Client: The target is large ribosomal subunit protein bL21: MYAIIKTGGKQIKVEEGQTVYIEKLAAEAGETVTFEDVLFVGGDNVKVGNPTVEGATVTAKVEKQGRAKKITVFRYKPKKNVHKKQGHRQPYTKVTIEKINA

The starting nanobody, numbered sequentially along its chain, is: DVQLVESGGGLVQAGGSLRVSCAASGRTDSILSEGWFRQAPGKEREFVAAIDFRRRILYYADSVKGRFTISRDSAKNTVYLQMNSLKPEDTAVYYCAAQVQESSYTVASEGRWDYWGQGTQVTVSS

Predicted complex (target, then binder):
């Protein structure tokens, strides 16, 4: 059984026991979070959301908060020839999927 | 402005259940999240649970995980905390809090929360 959840403007396929990296959540390591934005549940009993699967949730444990590797962002403005160089590290939350409640 | 009023506290025996409620009024459309904190006698106030309205994420402290459930009735502007398998160490004043501004604080940080209720007493006897 798997689910597709929406978080951080992204759709993420998840399975129980899986570790995933998602947008930063307002949680500390060791805390449990529950996602209510479940768009689809797949496997033996398929459930399709409209837009979400009513009553479905995904529970996960926060393993850590982190930042992705540094990236360089360029932005060009033809009139000004401006380089906007940003050392940006995308924040993320590492979670382990504990249960898909469908 | 946002006003929060807790209710539903009381005395319950260990192993029992209780549901506390937080009714919000005022500019409720500005609320991003609501949470529950608790303060036992002689201890600092600690995080219990929170619900993020827009992202539809629920948060729980480890000490209440699997026993407490936070939920929302948006039609009534009311957030509930269903407390099951209660223990004497759950005895505390339970406070509702609301976030109306974006914040870099975690849900466990009191600085994230812009408005607070007056609290409701929950007492769990042996």
């Amino acid at each position: 059984m798997y689910a597709i959840i929406k978080t951080g403007g992204k759709q993420i396929k998840v399975e129980e026991g899986q570790t995933v990296y998602i947008e930063k959540l307002a949680a500390e390591a060791g805390e449990t979070v529950t996602f209510e934005d479940v768009l689809f549940v797949g496997g033996d009993n398929v459930k399709v959301g409209n837009p979400t699967v009513e009553g479905a949730t995904v529970t996960a444990k926060v393993e850590k908060q982190g930042r992705a590797k540094k990236i360089t962002v360029f932005r060009y403005k033809p009139k000004k020839n401006v380089h906007k160089k940003q050392g940006h590290r995308q924040p993320y939350t590492k979670v382990t999927i504990e249960k898909i409640n469908a | 402005d946002v006003q929060l009023v807790e209710s539903g506290g009381g005395l319950v025996q260990a192993g029992g259940s209780l549901r506390v409620s937080c009714a919000a009024s005022g500019r409720t459309d500005s609320i991003l999240s609501e949470g529950w904190f608790r303060q036992a006698p002689g201890k600092e106030r600690e995080f219990v649970a929170a619900i993020d309205f827009r992202r539809r994420i629920l948060y729980y402290a480890d000490s209440v995980k699997g026993r407490f459930t936070i939920s929302r009735d948006s039609a009534k502007n009311t957030v509930y905390l269903q407390m099951n398998s209660l223990k004497p160490e759950d005895t505390a004043v339970y406070y509702c809090a609301a976030q109306v501004q974006e914040s870099s604080y975690t849900v466990a940080s009191e600085g994230r929360w812009d408005y607070w209720g007056q609290g409701t007493q929950v007492t769990v006897s042996s």

Consultant: All structures and effects here come from computation, and none from experiment.

Client: The first step is L58->T/T106->L. What happens?

Consultant: Predicted affinity is about the same, so the starting design stays. In CDR2, T58 keeps leucine's backbone hydrogen bond with target T34 but loses its packing against T34 and E36. In CDR3, L106 still rests on target A26 and E28, though no longer on A27. Binder R56 gains a salt bridge to target E36, which may offset these losses.

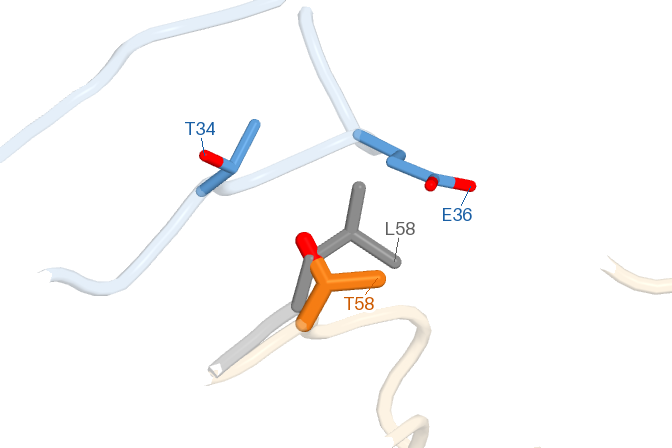
L58->T beside target T34 and E36, with the old side chain gray, the new one orange and target residues blue. The close-ups each come from a single predicted structure, whose polar contacts are dashed; only those that persist from model to model count as bonds in the text.

Client: What about R56->H/Y105->H?

Consultant: This pair is predicted to improve binding and becomes the best design so far. H56 gives up arginine's salt bridge with target D37 but adds a hydrogen bond to E36, keeping the backbone bond and packing. Binder R54 gains a salt bridge to target E23, while binder R55 and Y59 gain hydrogen bonds to target T7 and A26. Position 105 only grazes A26 either way. Histidine may fit this acidic patch better, but neither mutation is tested alone.

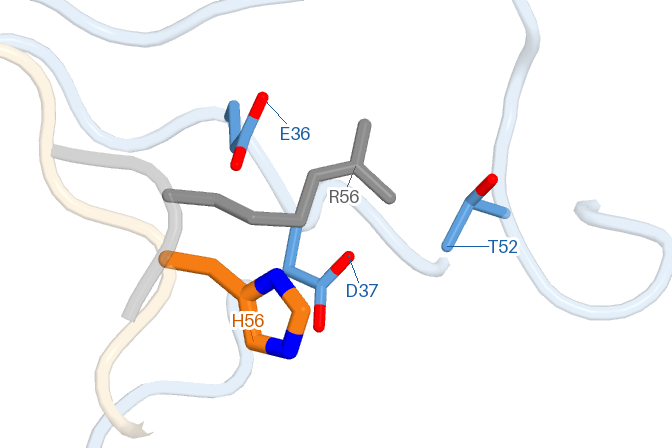
R56->H with target E36, D37 and T52.

Client: And E110->L?

Consultant: No real change in affinity is predicted, and it is not kept. Neither side chain at this CDR3 position holds a steady contact with the target, so removing the charge seems to matter little.

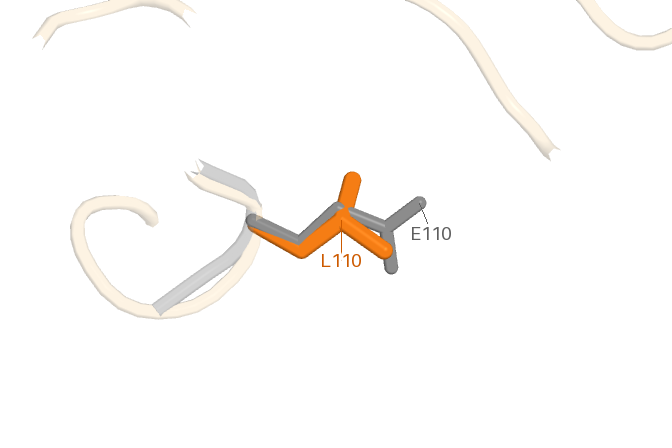
E110->L, with no target residue near enough to draw.

Client: How does I51->R/R54->L fare?

Consultant: Predicted affinity falls. In CDR2, R51 forms a salt bridge with target E36, which isoleucine only brushed, but L54 cannot replace arginine's bridge to target E23. Binder R55 also loses hydrogen bonds to target T7 and K24. The new charge pair apparently does not cover the losses.

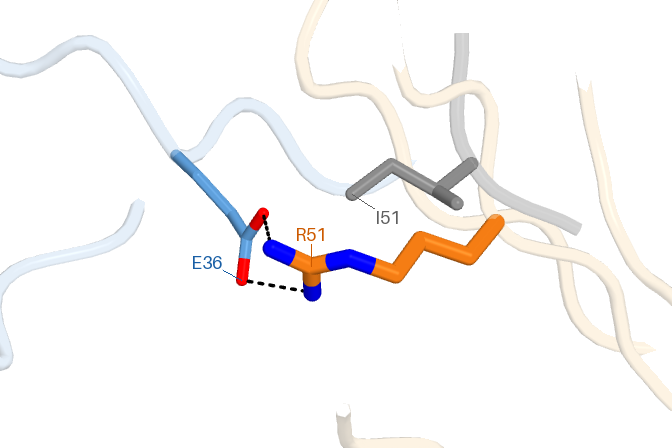
I51->R with target E36.

Client: And with a polar residue at 54, in I51->R/R54->N?

Consultant: That is also expected to reduce affinity. R51 again reaches target E36, while N54 finds no stable partner, and binder R55 loses its own bridge to target E23. In both variants binder H56 stops packing on E36, so the fault could lie with the lost charge at 54, crowding by R51, or both.

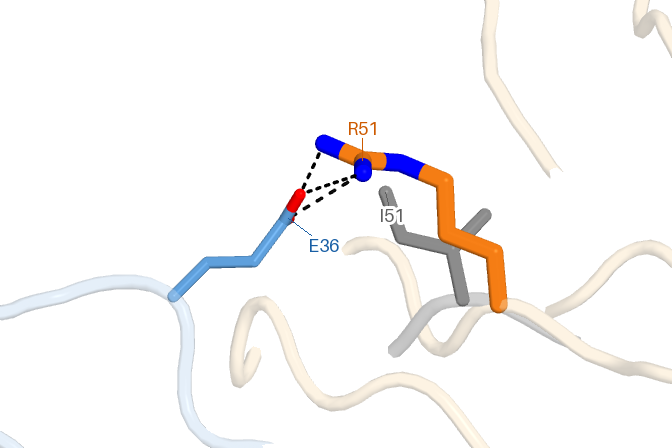
I51->R alongside target E36.

Client: What does R55->S/Y59->S do?

Consultant: Predicted affinity falls sharply, and the nanobody can no longer be placed reliably on the target. R55 contacted target T7, E23 and K24, while Y59 lay against A26, A27 and V33 and hydrogen-bonded to the A26 backbone. Serine is probably too small to fill that space, though the two effects cannot be separated.

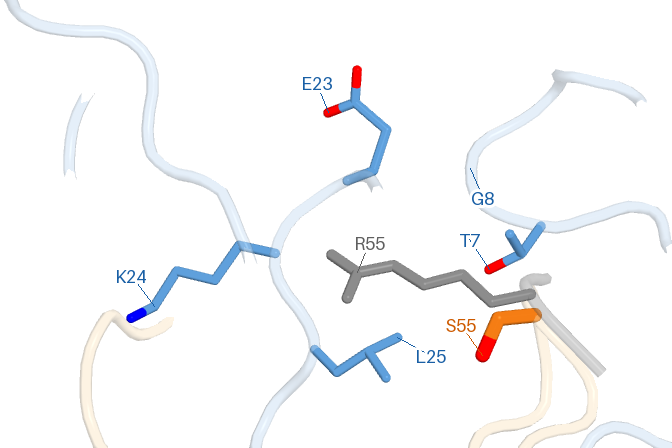
R55->S with target T7, G8, E23, K24 and L25.

Client: Next is L58->M/Y59->V.

Consultant: It is predicted to impair binding severely. M58 preserves leucine's contacts with target T34 and E36. V59 touches target A27 and E31 but loses A26 and V33, and it has no hydroxyl for hydrogen bonding. The bridge from binder R54 to target E23 also goes. Losing tyrosine is a plausible cause, but methionine is not cleared.

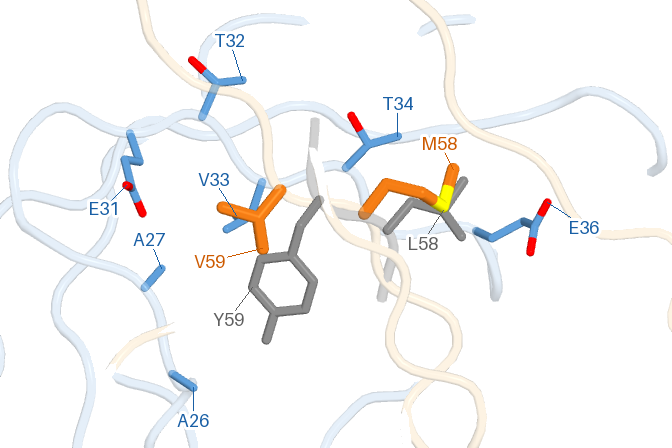
Y59->V/L58->M with target A26, A27, E31, T32, V33, T34 and E36.

Client: What if tyrosine stays, in I51->V/L58->M?

Consultant: Again, predicted affinity drops steeply. V51 loses only a faint touch on target E36, and M58 retains leucine's contacts, which hardly explains so large a fall. Binder R54, R55 and H56 lose contacts with target E23, T7 and E36 respectively, so the CDR2 loop may have shifted.

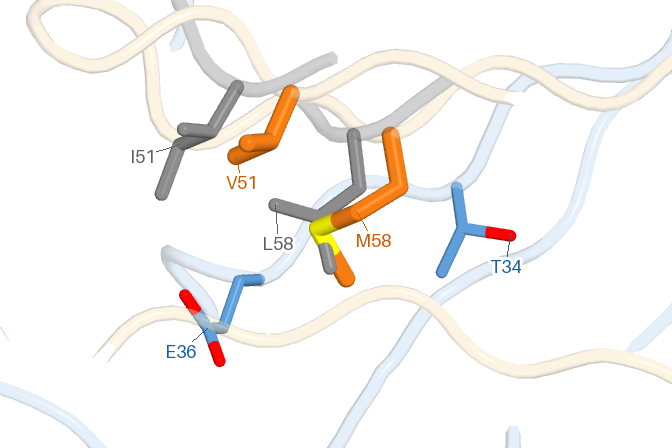
L58->M/I51->V with target T34 and E36.

Client: How about I57->V/Y59->D?

Consultant: The pair is expected to reduce affinity greatly, leaving no trustworthy bound arrangement. I57 packed against target F35, and valine is a carbon shorter. Aspartate replaces the ring lying on target A26, A27 and V33 with a small charged group, probably a poor match for that nonpolar surface.

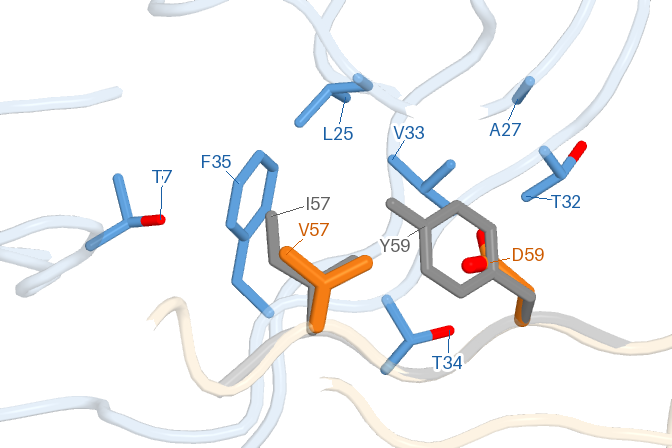
Y59->D/I57->V laid onto the earlier design's pose, with target T7, L25, A27, T32, V33, T34 and F35.

Client: What comes of H56->R/H105->E?

Consultant: Predicted affinity falls. R56 recovers its salt bridge with target D37 but lacks histidine's extra hydrogen bond to E36, and binder R54 and R55 lose their links to target E23 and T7. E105, like histidine, only skims target A26. This largely reverses the earlier contact changes, suggesting that histidine at 56 helps its neighbors sit well.

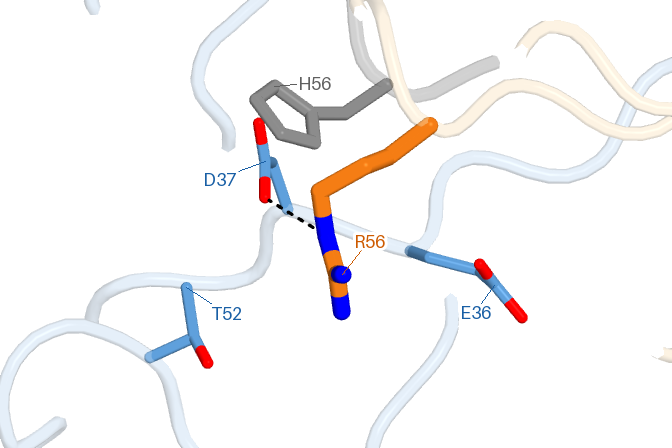
H56->R with target E36, D37 and T52.

Client: And I51->V/I57->T?

Consultant: A large fall in affinity is predicted. V51 still grazes target E36, and T57 keeps F35 and adds V33, but it brings a polar hydroxyl to these hydrophobic residues. Binder Y59 loses its hold on target A26, and binder R54 its bridge to E23. The two isoleucines may help position the loop.

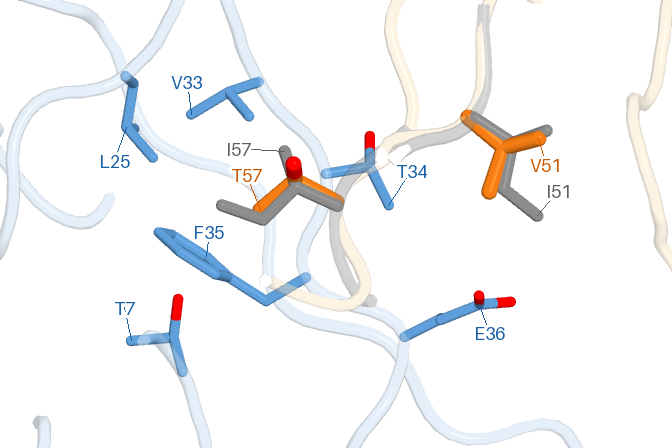
I57->T/I51->V with target T7, L25, V33, T34, F35 and E36.

Client: What about T106->D alone?

Consultant: It is predicted to impair binding badly, and no dependable complex emerges. Threonine packed on target A26, A27 and E28. Aspartate would put a negative charge beside E28 and near E31, so repulsion is a likely reason, especially as uncharged leucine was tolerated here in the first pair.

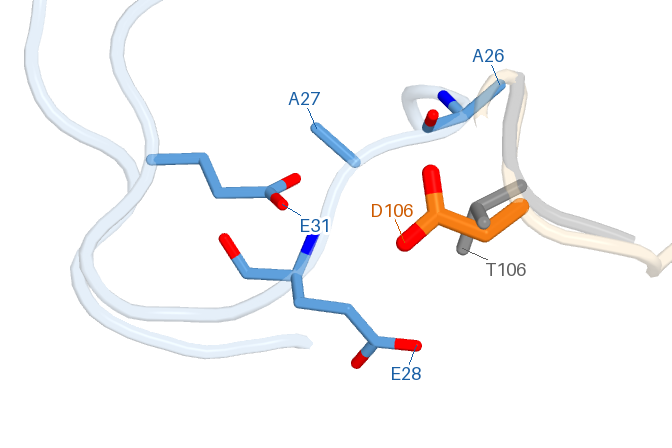
T106->D laid onto the earlier design's pose, with target A26, A27, E28 and E31.

Client: And its neighbor, V107->F?

Consultant: Predicted affinity goes down. Valine's backbone hydrogen-bonded with target A26, whereas phenylalanine only packs against it. Binder Y59 also loses its contacts with target A26 and A27, so the bulky ring seems to disturb both loops where they meet the target.

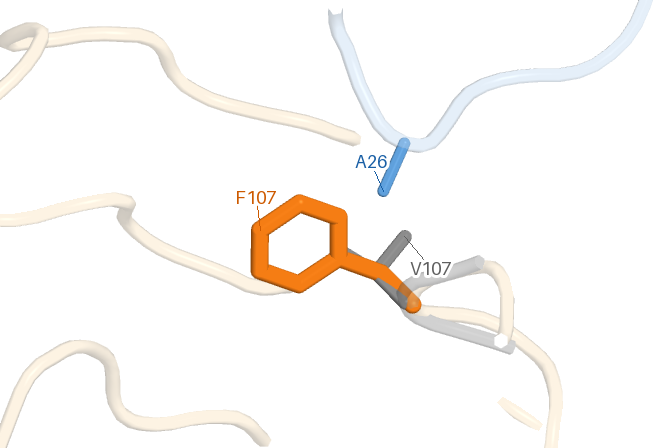
V107->F with target A26.

Client: What does S104->D/H105->E give?

Consultant: Predicted affinity rises, making this the best design so far. S104 had no steady contact, while D104 just reaches target K24, and E105 remains at the fringe of A26. The contacts change little, but two added negative charges near a lysine could supply attraction. Neither can be credited alone.

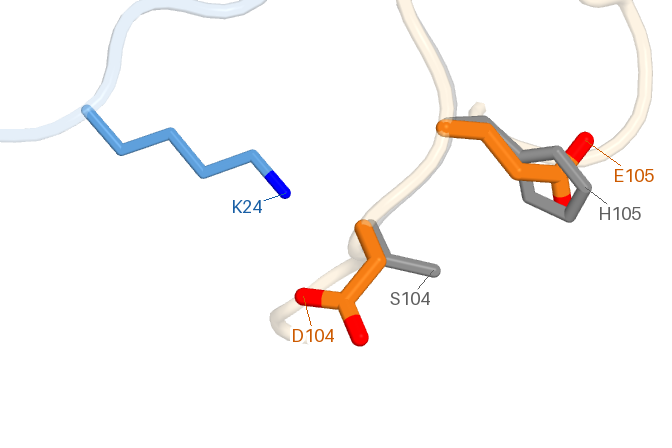
H105->E/S104->D with target K24.

Client: Next, H56->R/L58->T.

Consultant: This is expected to reduce affinity sharply. R56 again trades a hydrogen bond with target E36 for a bridge to D37, and T58 loses leucine's packing on T34 and E36. Binder R54, R55 and Y59 lose bonds to target E23, T7 and A26. Those are the bonds that arrived with H56, which supports a role for histidine in seating the loop.

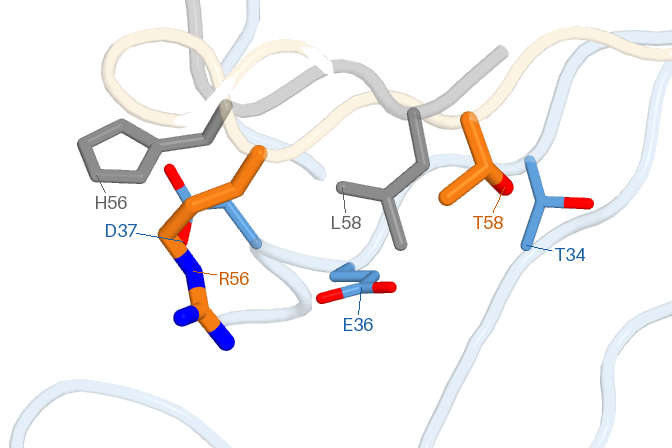
H56->R/L58->T with target T34, E36 and D37.

Client: What happens with R55->L?

Consultant: It is expected to enhance affinity and is carried forward. Leucine keeps the backbone hydrogen bond to target T7 but gives up arginine's salt bridge with E23 and its bonds to the E23 and K24 backbone. The contacts alone do not explain the gain. Leucine may suit the nearby target I22 and L25, or avoid the cost of burying a charge, while binder R54 still pairs with E23.

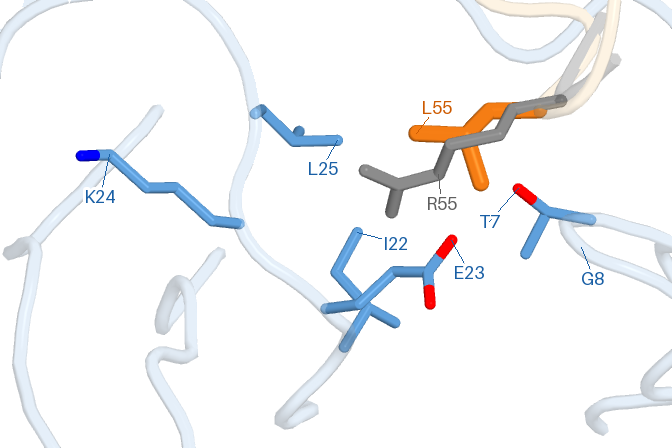
R55->L with target T7, G8, I22, E23, K24 and L25.

Client: And L58->Y/V107->H?

Consultant: Predicted affinity falls a long way, with the binding position left uncertain. L58 and V107 made backbone hydrogen bonds with target T34 and A26 respectively. Larger rings at these positions may keep the backbones from approaching, as phenylalanine seemed to do at 107.

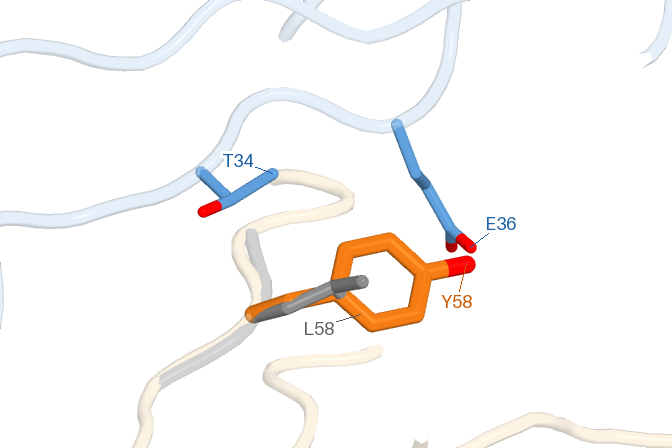
L58->Y laid onto the earlier design's pose, with target T34 and E36.

Client: How does Y59->M/R112->I do?

Consultant: It is predicted to impair binding heavily. M59 packs on target L25 and V33 but loses A26 and A27, including the hydrogen bond. In CDR3, I112 gives up only a marginal contact with A26. Even with binder D52 and L55 newly packing on target L25, a flexible hydrophobic chain seems a poor substitute for tyrosine.

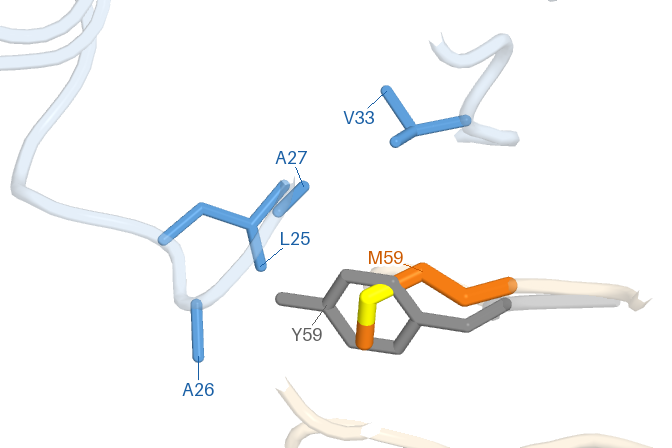
Y59->M with target L25, A26, A27 and V33.

Client: What about R54->N/L58->G?

Consultant: Predicted affinity drops greatly, and no credible placement remains. Asparagine lacks the charge that paired with target E23. Glycine removes the side chain that packed on target T34 and E36, and its flexibility may loosen the backbone pairing there.

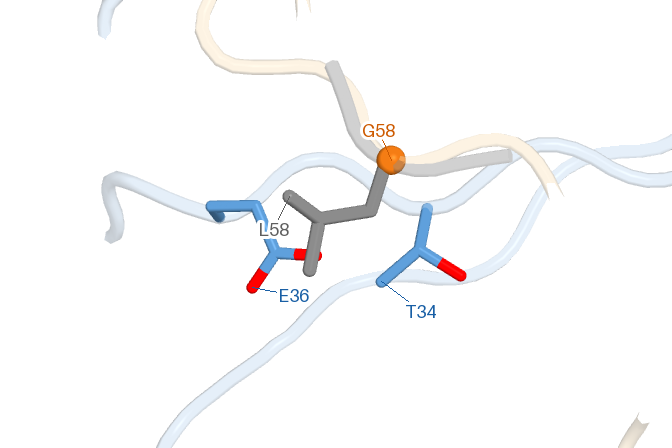
L58->G with target T34 and E36.

Client: Which design is best overall, and what does this target want?

Consultant: The best carries R55->L/R56->H/S104->D/Y105->E. Its predicted affinity is far above the start, and its interface is modelled with confidence. Its sequence is: DVQLVESGGGLVQAGGSLRVSCAASGRTDSILSEGWFRQAPGKEREFVAAIDFRLHILYYADSVKGRFTISRDSAKNTVYLQMNSLKPEDTAVYYCAAQVQESDETVASEGRWDYWGQGTQVTVSS

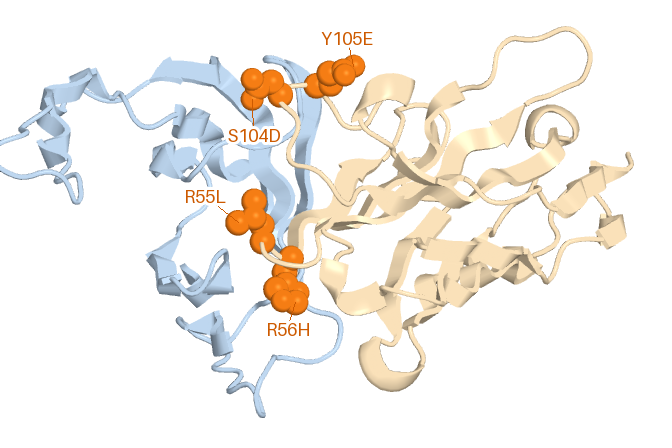
The whole final complex, with the target pale blue, the binder pale orange and side chains that differ from the start as orange spheres.

Consultant: The predictions favor a CDR2 whose backbone pairs with target T34 and E36 through binder positions 58 and 56. They favor histidine at 56 against target E36 and D37, isoleucine at 57 on L25, V33 and F35, and leucine at 58 on T34 and E36. Tyrosine at 59 supplies both a ring and a hydrogen bond around target A26, A27 and V33. Arginine at 54 pairs with target E23, while leucine is preferred to arginine at 55.

In CDR3, they favor acidic residues at 104 and 105, with D104 forming a salt bridge to target K24 in the final model. Position 106 suits an uncharged residue, and 107 a compact one that preserves the backbone bond with target A26.

The clearest things to avoid are aspartate at 106 and a bulky ring at 107. Replacing binder I51, R54, I57 or Y59 also looks unfavorable, as does changing L58 in most cases, though that evidence comes from paired mutations. An extra salt bridge is not by itself expected to help if the surrounding hydrogen bonds and packing are lost.